The target is a bacterial nucleotidyltransferase domain-containing protein.

Target sequence: MIFLNNNPPEESIDKLLSDARNDDEILAVLLYGSHARNENNAQSDVDLCLVLTPATFAQEYLSEKKLFFLTNHPFDIQIFQQLPLYIRTRLLKEGKILYCRDENTLYEVAFTHIREYADYEHIYREYLEEVSRG

Starting binder sequence: EEIEKKKFKKKSGDDDEAIEILQFIYFALFLADDDDDDDVKEAIQKLKELYEKLQKSKDGNDEEKKKAVEQAREIARKVFFSNNFFKEKKKQ

Modelled complex:
Amino acid sequence: MIFLNNNPPEESIDKLLSDARNDDEILAVLLYGSHARNENNAQSDVDLCLVLTPATFAQEYLSEKKLFFLTNHPFDIQIFQQLPLYIRTRLLKEGKILYCRDENTLYEVAFTHIREYADYEHIYREYLEEVSRG
Amino acid sequence: EEIEKKKFKKKSGDDDEAIEILQFIYFALFLADDDDDDDVKEAIQKLKELYEKLQKSKDGNDEEKKKAVEQAREIARKVFFSNNFFKEKKKQ
């Protein structure tokens, strides 16, 4: 159960970041400051997102880790690897990094995801044409 | 009827390394937003220069092409952390 002596949000964030630093499986913590815009149902706003290391995790394990953070912290928390691909893409563009354990690994997660998402043609072609404009 | 259907994309399929650099350009453009920062714009310009250099030296050897791709990768990596880097709340 959470101890609620501290009201200021920044102390709550610091506590979560401390838990994340102490958990070797958490690669990064992202803040998604505004709502996801242009979501159809749009109720999937994410306040904080935990990016785990790119190991293979069972979904039950991911859910247990998510539940730990939800139970111990007063935030809406999601696990990056449990989110739909379009939400992951939005998080990588709009999220702000509050903590990162290993910048090289986080970059590779981000680049690989965006490259694979962009190979879906319509986004990739738009940017290729803009670059070719020369 | 004499519709100009060539979707004119002359360059894009020629070279695996050139395509890789276009992917880094796309990544950097994806990350760019309108309220930043000359560093991101400069990085994108450097990526475009690497792409053009690769196109002009089509006969370049494989090692030079790999180096250009690695330079592009590092540029894109710096863009990612420049754009997504959040300063912690003013603490101290």

All structures and binding outcomes here are computed predictions, not laboratory measurements.

## Round 1: Positions 25, 27, 29 and 84

Binder F27 rests against target Y107, A110, F111 and I114, and L29 against Y127. Binder N84 hydrogen-bonds to the target backbone at L92 and I97, while I25 has no regular partner. Is predicted binding tighter, looser or the same with I25F, F27D, L29E and N84S?

Looser, and the starting design remains the incumbent. The variant cannot be placed reliably on the target. F27D is a plausible culprit, putting a charge on a hydrophobic patch, but the mutations are not tested separately.

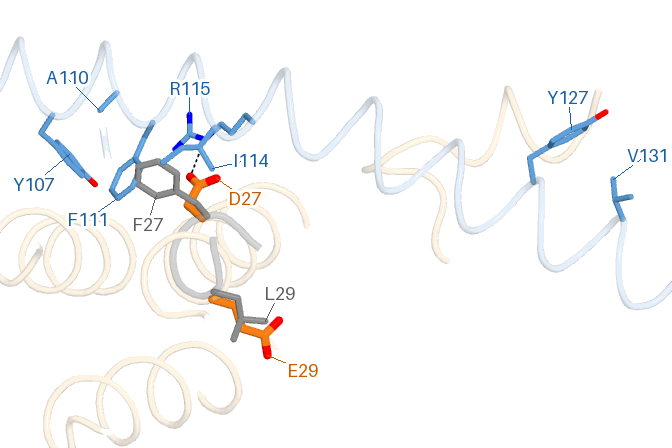
F27D and L29E near target Y107, F111, I114 and Y127, with old side chains gray, new ones orange and target residues blue. Each close-up shows one of several predicted models, with close polar atoms joined by dashes; the discussion ignores those that don't recur across predictions.

## Round 2: Position 24

Binder F24, in helix 2, lies against target F111. What is F24W likely to do to binding?

Likely diminish it, so F24 stays. No dependable bound structure emerges. Tryptophan may be too bulky for the space beside F111.

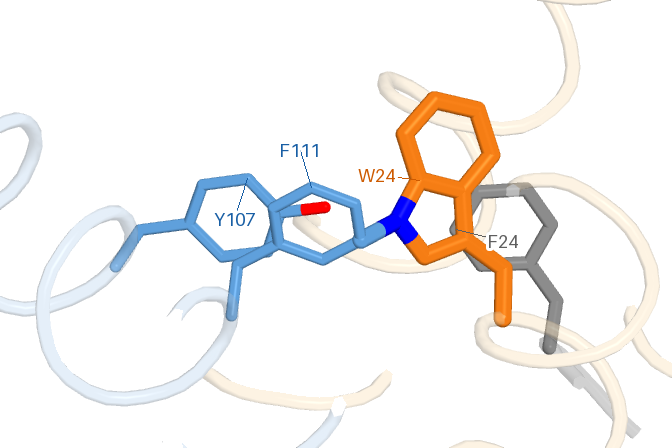
F24W with target Y107 and F111.

## Round 3: Position 30

Binder F30, in helix 2, touches target T89, K93 and I114, with a backbone hydrogen bond to K93. Is there any predicted binding penalty from F30Y?

None; it is a large bonus, and this design becomes the incumbent. Y30 still touches those residues and also reaches target A118 and I123. The binder shifts, bringing L31 against target K93 and taking Y26 off I114, A118 and I123. Tyrosine probably suits this partly polar site because it keeps the ring and extends it with a hydroxyl.

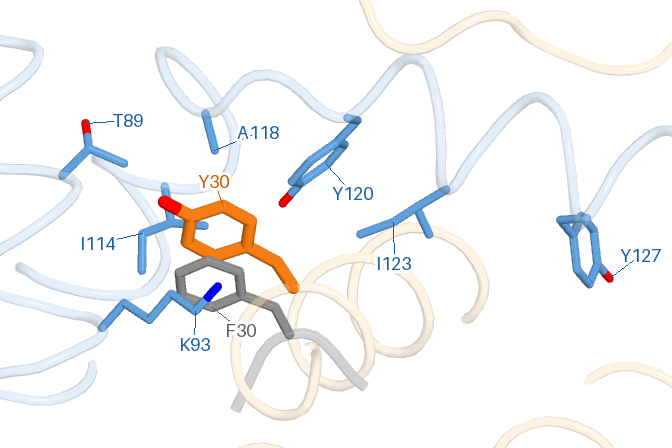
F30Y among target T89, K93, I114, A118 and I123.

## Round 4: Positions 23 and 76

Binder Q23 leans on target R115, and binder A76, in helix 4, grazes Y107. In the computational model, do Q23D and A76K tighten or loosen the complex?

They loosen it greatly and are dropped. With no trustworthy placement, the cause is uncertain. Aspartate is short and a poor helix former, while lysine may crowd Y107 where alanine fits.

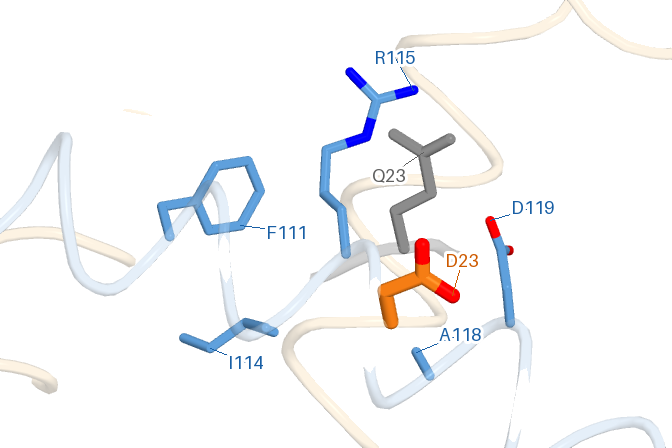
Q23D near target F111, I114 and R115.

## Round 5: Position 33

Binder D33 sits in a loop, only just reaching target K93. What is the expected binding outcome of D33E?

Probably diminished binding, so D33 stays. Yet the longer E33 lies against K93 and forms a salt bridge with it. As the binder shifts, L22 also meets target L128, and Y26 regains I114 and A118. These contacts do not explain the decline.

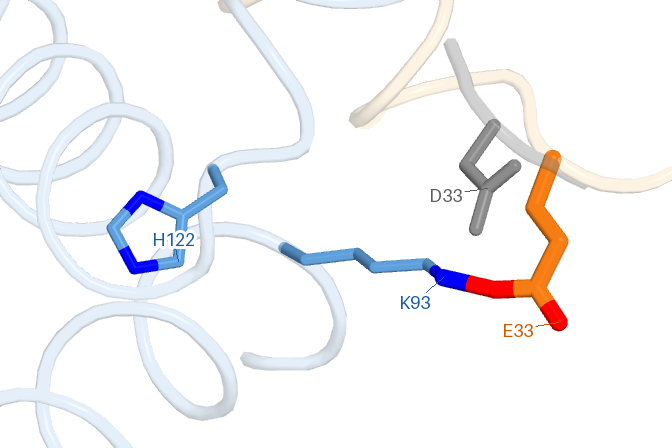
D33E with target K93 and H122.

## Round 6: Position 23

Binder Q23, in helix 2, rests on target R115. Does Q23E weaken predicted binding?

No, it looks about unaffected, and the incumbent stands. E23 forms a salt bridge with R115 and touches target F111 and Y124, while a shift lets binder Y30 hydrogen-bond to T89. The site evidently accepts a negative charge, though the cost of stripping water from the charged pair may cancel its benefit.

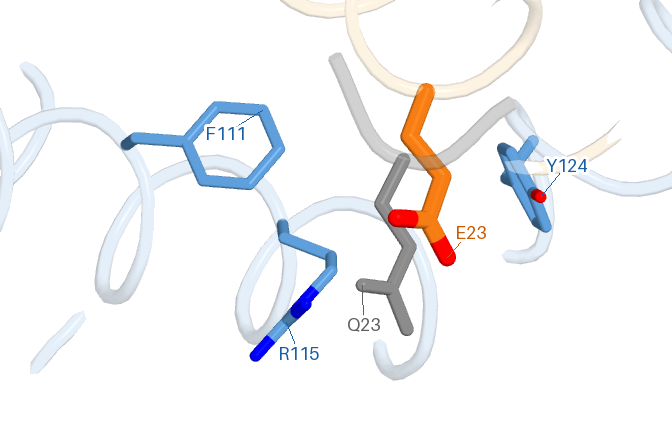
Q23E with target F111, R115 and Y124.

## Round 7: Positions 26 and 77

Binder Y26 contacts target Y120 and Y124. Binder R77 makes a salt bridge with E103, hydrogen-bonds to N104 and lies along Y107. What is the model's verdict on Y26F with R77Y: tighter, looser or the same?

About the same, and neither is kept. In a shifted complex, F26 meets target I114 and A118 instead. Y77 hydrogen-bonds to E103 and rests against it, N104 and Y107. Both positions seem to trade one set of contacts for a comparable one.

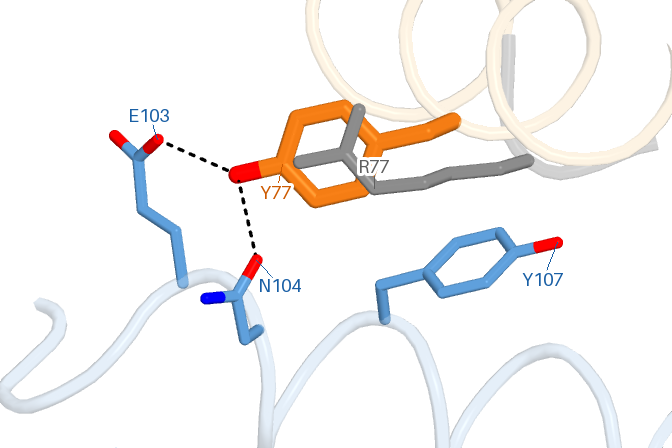
R77Y with target E103, N104 and Y107.

## Round 8: Position 84

Binder N84, in helix 4, hydrogen-bonds to the backbone of target L92, K93 and G95. It also touches I97 and pairs with it backbone to backbone. What is N84V likely to do to binding?

Likely diminish it, so N84 stays. The binder shifts, and V84 sits against target K96 and I97 with those hydrogen bonds gone. Exposed backbone at the start of a strand probably suits asparagine's amide better than valine, whose side chain cannot hydrogen-bond.

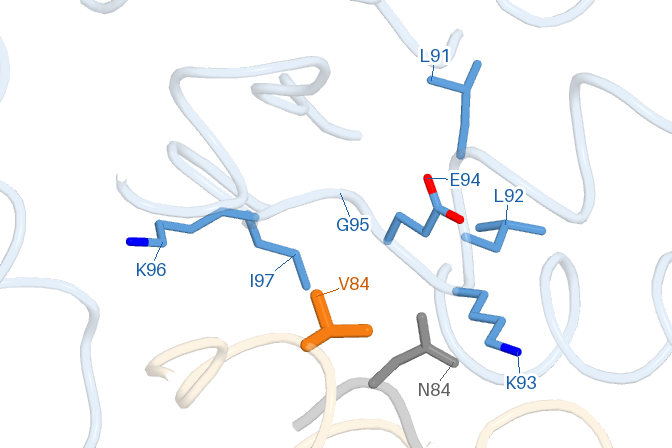
N84V beside target L92, K93, G95, K96 and I97.

## Round 9: Positions 5 and 83

Binder K5, in helix 1, has no consistent target partner, while binder N83 hydrogen-bonds to the backbone of target K93. Is any binding penalty predicted from K5A and N83D?

Yes, a large one, and both are discarded. The model finds no convincing bound arrangement. Aspartate cannot donate a hydrogen bond as asparagine does and may be repelled by backbone oxygens, but K5A could also contribute.

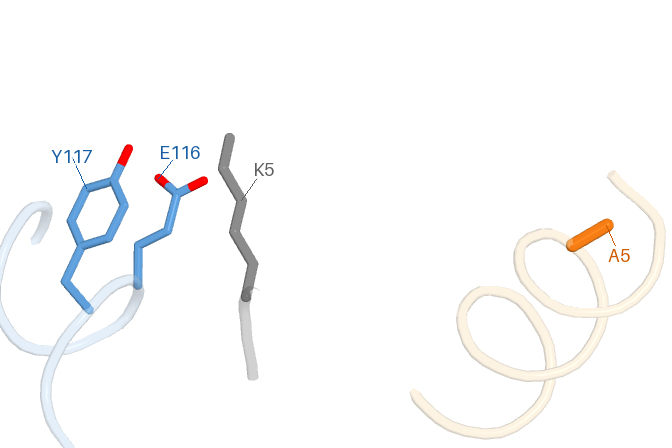
K5A near target E116 and Y117, with the variant laid onto the earlier design's pose.

## Round 10: Positions 1 and 77

Binder E1 makes no lasting target contact, and R77 engages target E103, N104 and Y107. In the model, do E1S and R77Y tighten or loosen the complex?

Neither; predicted binding is about unchanged, and the incumbent stands. S1 finds no partner, Y77 repeats its round 7 contacts, and the binder shifts. This second result suggests that the salt bridge to E103 is replaceable.

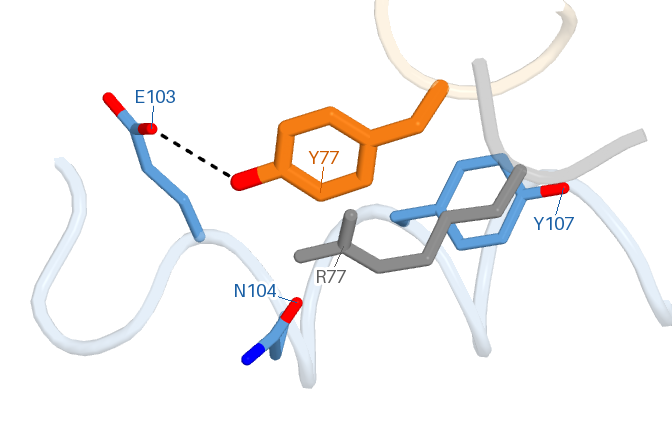
R77Y beside target E103, N104 and Y107.

## Round 11: Positions 6 and 9

Binder K6 and K9, in helix 1, have no stable contact with the target. What is the expected binding outcome of K6N and K9F?

Probably diminished binding, so both lysines stay. The binder shifts, with N6 brushing target D119 and F9 settling on L128. The new contacts do not account for the loss. Removing positive charge near acidic target residues might, as might asparagine's poor fit in a helix.

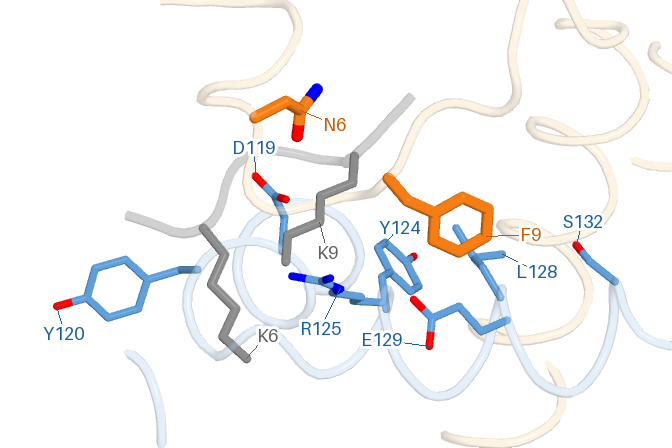
K9F and K6N near target D119, Y124, L128 and E129.

## Round 12: Positions 6 and 30

Binder K6 has no regular partner, whereas Y30 spans target T89, K93, I114, A118 and I123. Do K6F and Y30R weaken predicted binding?

Yes, they do, and neither is kept. F6 gains no partner, and in the shifted complex R30 retains only T89 and I114. A flexible, positive side chain near K93 probably fills this site less well than a ring, although K6F may share the blame.

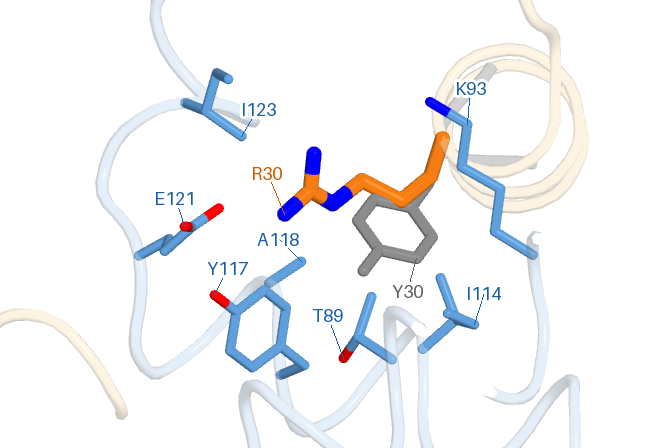
Y30R among target T89, K93, I114, A118 and I123.

## Round 13: Positions 3, 24, 77 and 87

Binder F24 touches target F111, and R77 engages E103, N104 and Y107. Binder I3 and K87 lack steady partners. What is the verdict on predicted binding with I3D, F24M, R77K and K87R?

Tighter, and all four enter the incumbent. M24 stays on F111, and K77 keeps N104 and Y107 without the E103 salt bridge. D3 and R87 make no consistent contact, and a shift takes binder F80 and F81 off Y107. Flexible methionine may fit beside F111 more easily than a ring, but the contacts do not explain the gain or single out a mutation.

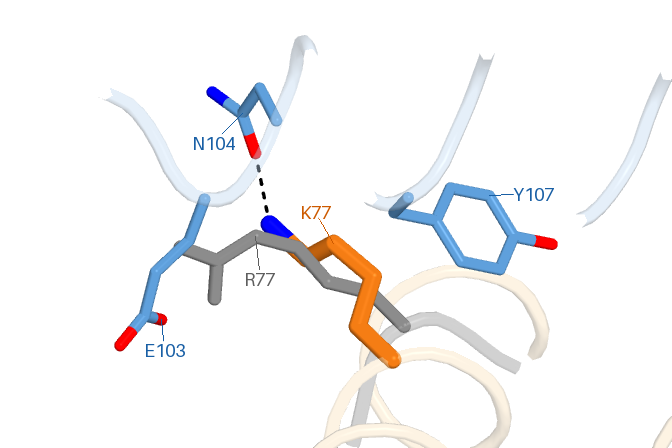
R77K with target E103, N104 and Y107.

## Round 14: Position 83

Binder N83, in helix 4, now only skims target K93 and K96. What is N83E likely to do to binding?

Likely diminish it, so N83 stays. E83 grazes K96 and forms no salt bridge, while binder F80 regains target Y107. Together with round 9, this suggests that an acid is unwelcome here despite the nearby lysines, perhaps because of neighboring backbone oxygens.

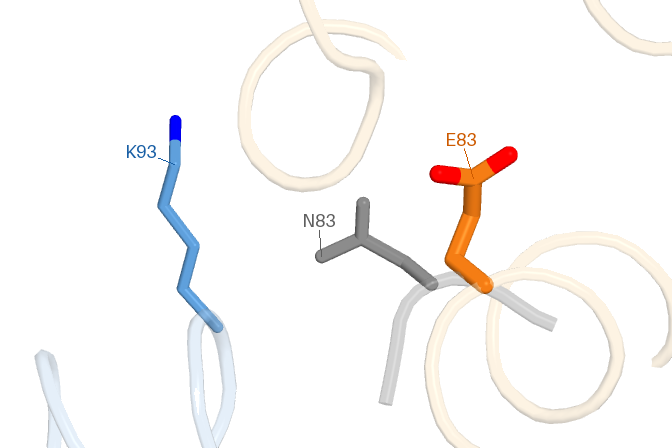
N83E near target K93.

## Round 15: Positions 29, 33, 48 and 80

Binder D33 now has a salt bridge with target K93, and F80 sits on I97, L106 and A110. Binder L29 and K48 have no reliable partners. Is any binding penalty predicted from L29N, D33A, K48R and F80L?

None, and no clear bonus either, so the incumbent stands. A33 loses the salt bridge, N29 brushes target Y127, and R48 finds no partner. L80 keeps L106 and A110 and exchanges I97 for Y107, so leucine may be an adequate hydrophobic substitute. New hydrogen bonds from binder Q23 to Y124 and Y30 to T89 could be offsetting losses.

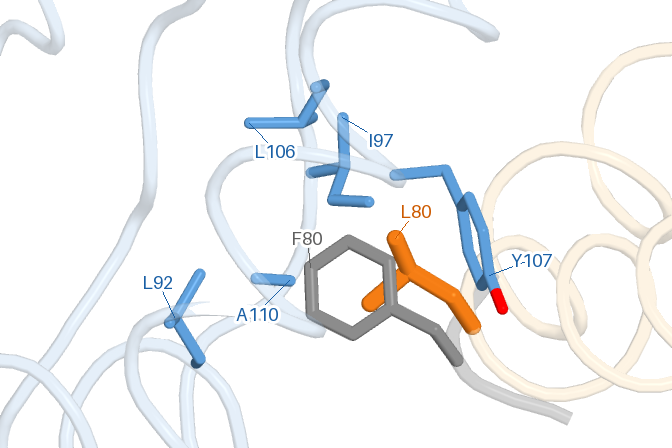
F80L among target I97, L106, Y107 and A110.

## Round 16: Positions 23 and 26

Binder Q23 contacts target F111 and R115, and Y26 contacts Y120 and Y124. In the model, do Q23E and Y26M tighten or loosen the complex?

They tighten it, and both join the incumbent. E23 adds a salt bridge with R115, while M26 keeps Y120 and Y124 and reaches I123 and Y127. A shift brings binder L22 and K48 onto Y127, and L29 onto I123. Methionine may thread between the tyrosines better than a rigid ring. Q23E alone made little difference in round 6, which points toward Y26M, but that test used a different incumbent.

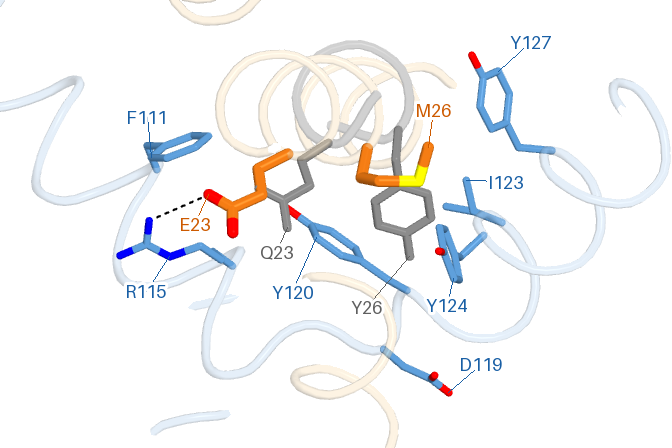
Y26M and Q23E with target F111, R115, Y120, I123, Y124 and Y127.

## Round 17: Positions 22, 80, 81 and 87

Binder L22 lies on target Y124 and Y127. Binder F80 and F81 share I97 and L106, with F80 also touching A110 and F81 touching E103. Binder R87 now hydrogen-bonds to the backbone of target K93. What is the expected binding outcome of L22F, F80M, F81I and R87L?

Probably much diminished binding, and all are dropped. The binder shifts, and F22 keeps the same partners. M80 touches only L106 and Y107, I81 only E103, and L87 nothing consistently. Uncovering target I97 and losing the hydrogen bond are plausible causes, though their shares are unknown.

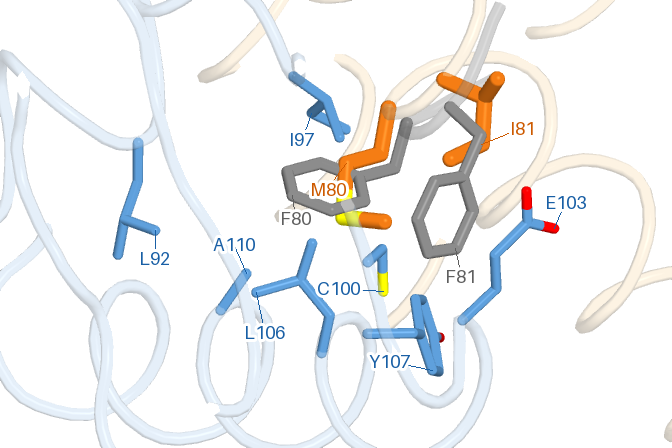
F80M and F81I near target I97, E103, L106, Y107 and A110.

## What this target wants

The best design comes from round 16 and carries I3D, Q23E, F24M, Y26M, F30Y, R77K and K87R. Its interface is modelled with confidence, and it is predicted to bind far better than the start.

Final binder sequence: EEDEKKKFKKKSGDDDEAIEILEMIMFALYLADDDDDDDVKEAIQKLKELYEKLQKSKDGNDEEKKKAVEQAREIAKKVFFSNNFFREKKKQ

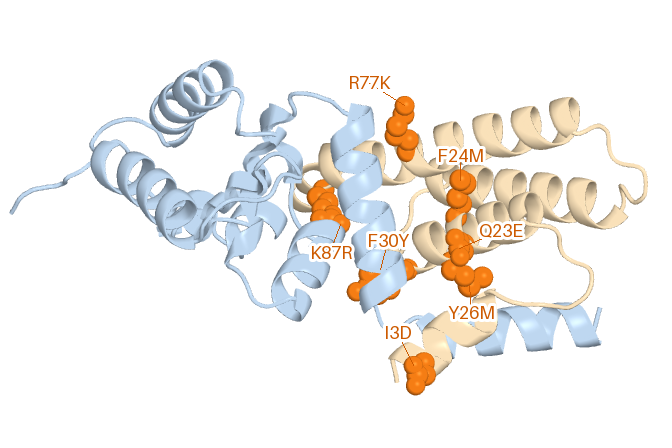
The whole final complex, with the target pale blue, the binder pale orange and side chains that differ from the start as orange spheres.

The predictions favor a largely hydrophobic face on binder helix 2. Tyrosine at 30, reaching from target T89 and K93 to I123, gives the clearest single gain. F27 covers target Y107, A110, F111 and I114. Methionine appears to suit position 24, against F111, and position 26, among Y120, I123, Y124 and Y127, though both arrive with other mutations. Position 23 accepts glutamine or glutamate beside R115.

On binder helix 4, the predictions favor keeping hydrophobic F80 and F81 over target I97 and L106, with asparagines at 83 and 84 and a hydrogen-bond donor such as R87 near the target backbone around K93. Position 77 tolerates arginine, lysine or tyrosine along Y107.

The modelled results argue against tryptophan at binder position 24, acids at 83 and valine at 84. Less certainly, they argue against charge at 27, 30 or 76 and against replacing both phenylalanines at 80 and 81. An added salt bridge alone brings no predicted gain at either 23 or 33.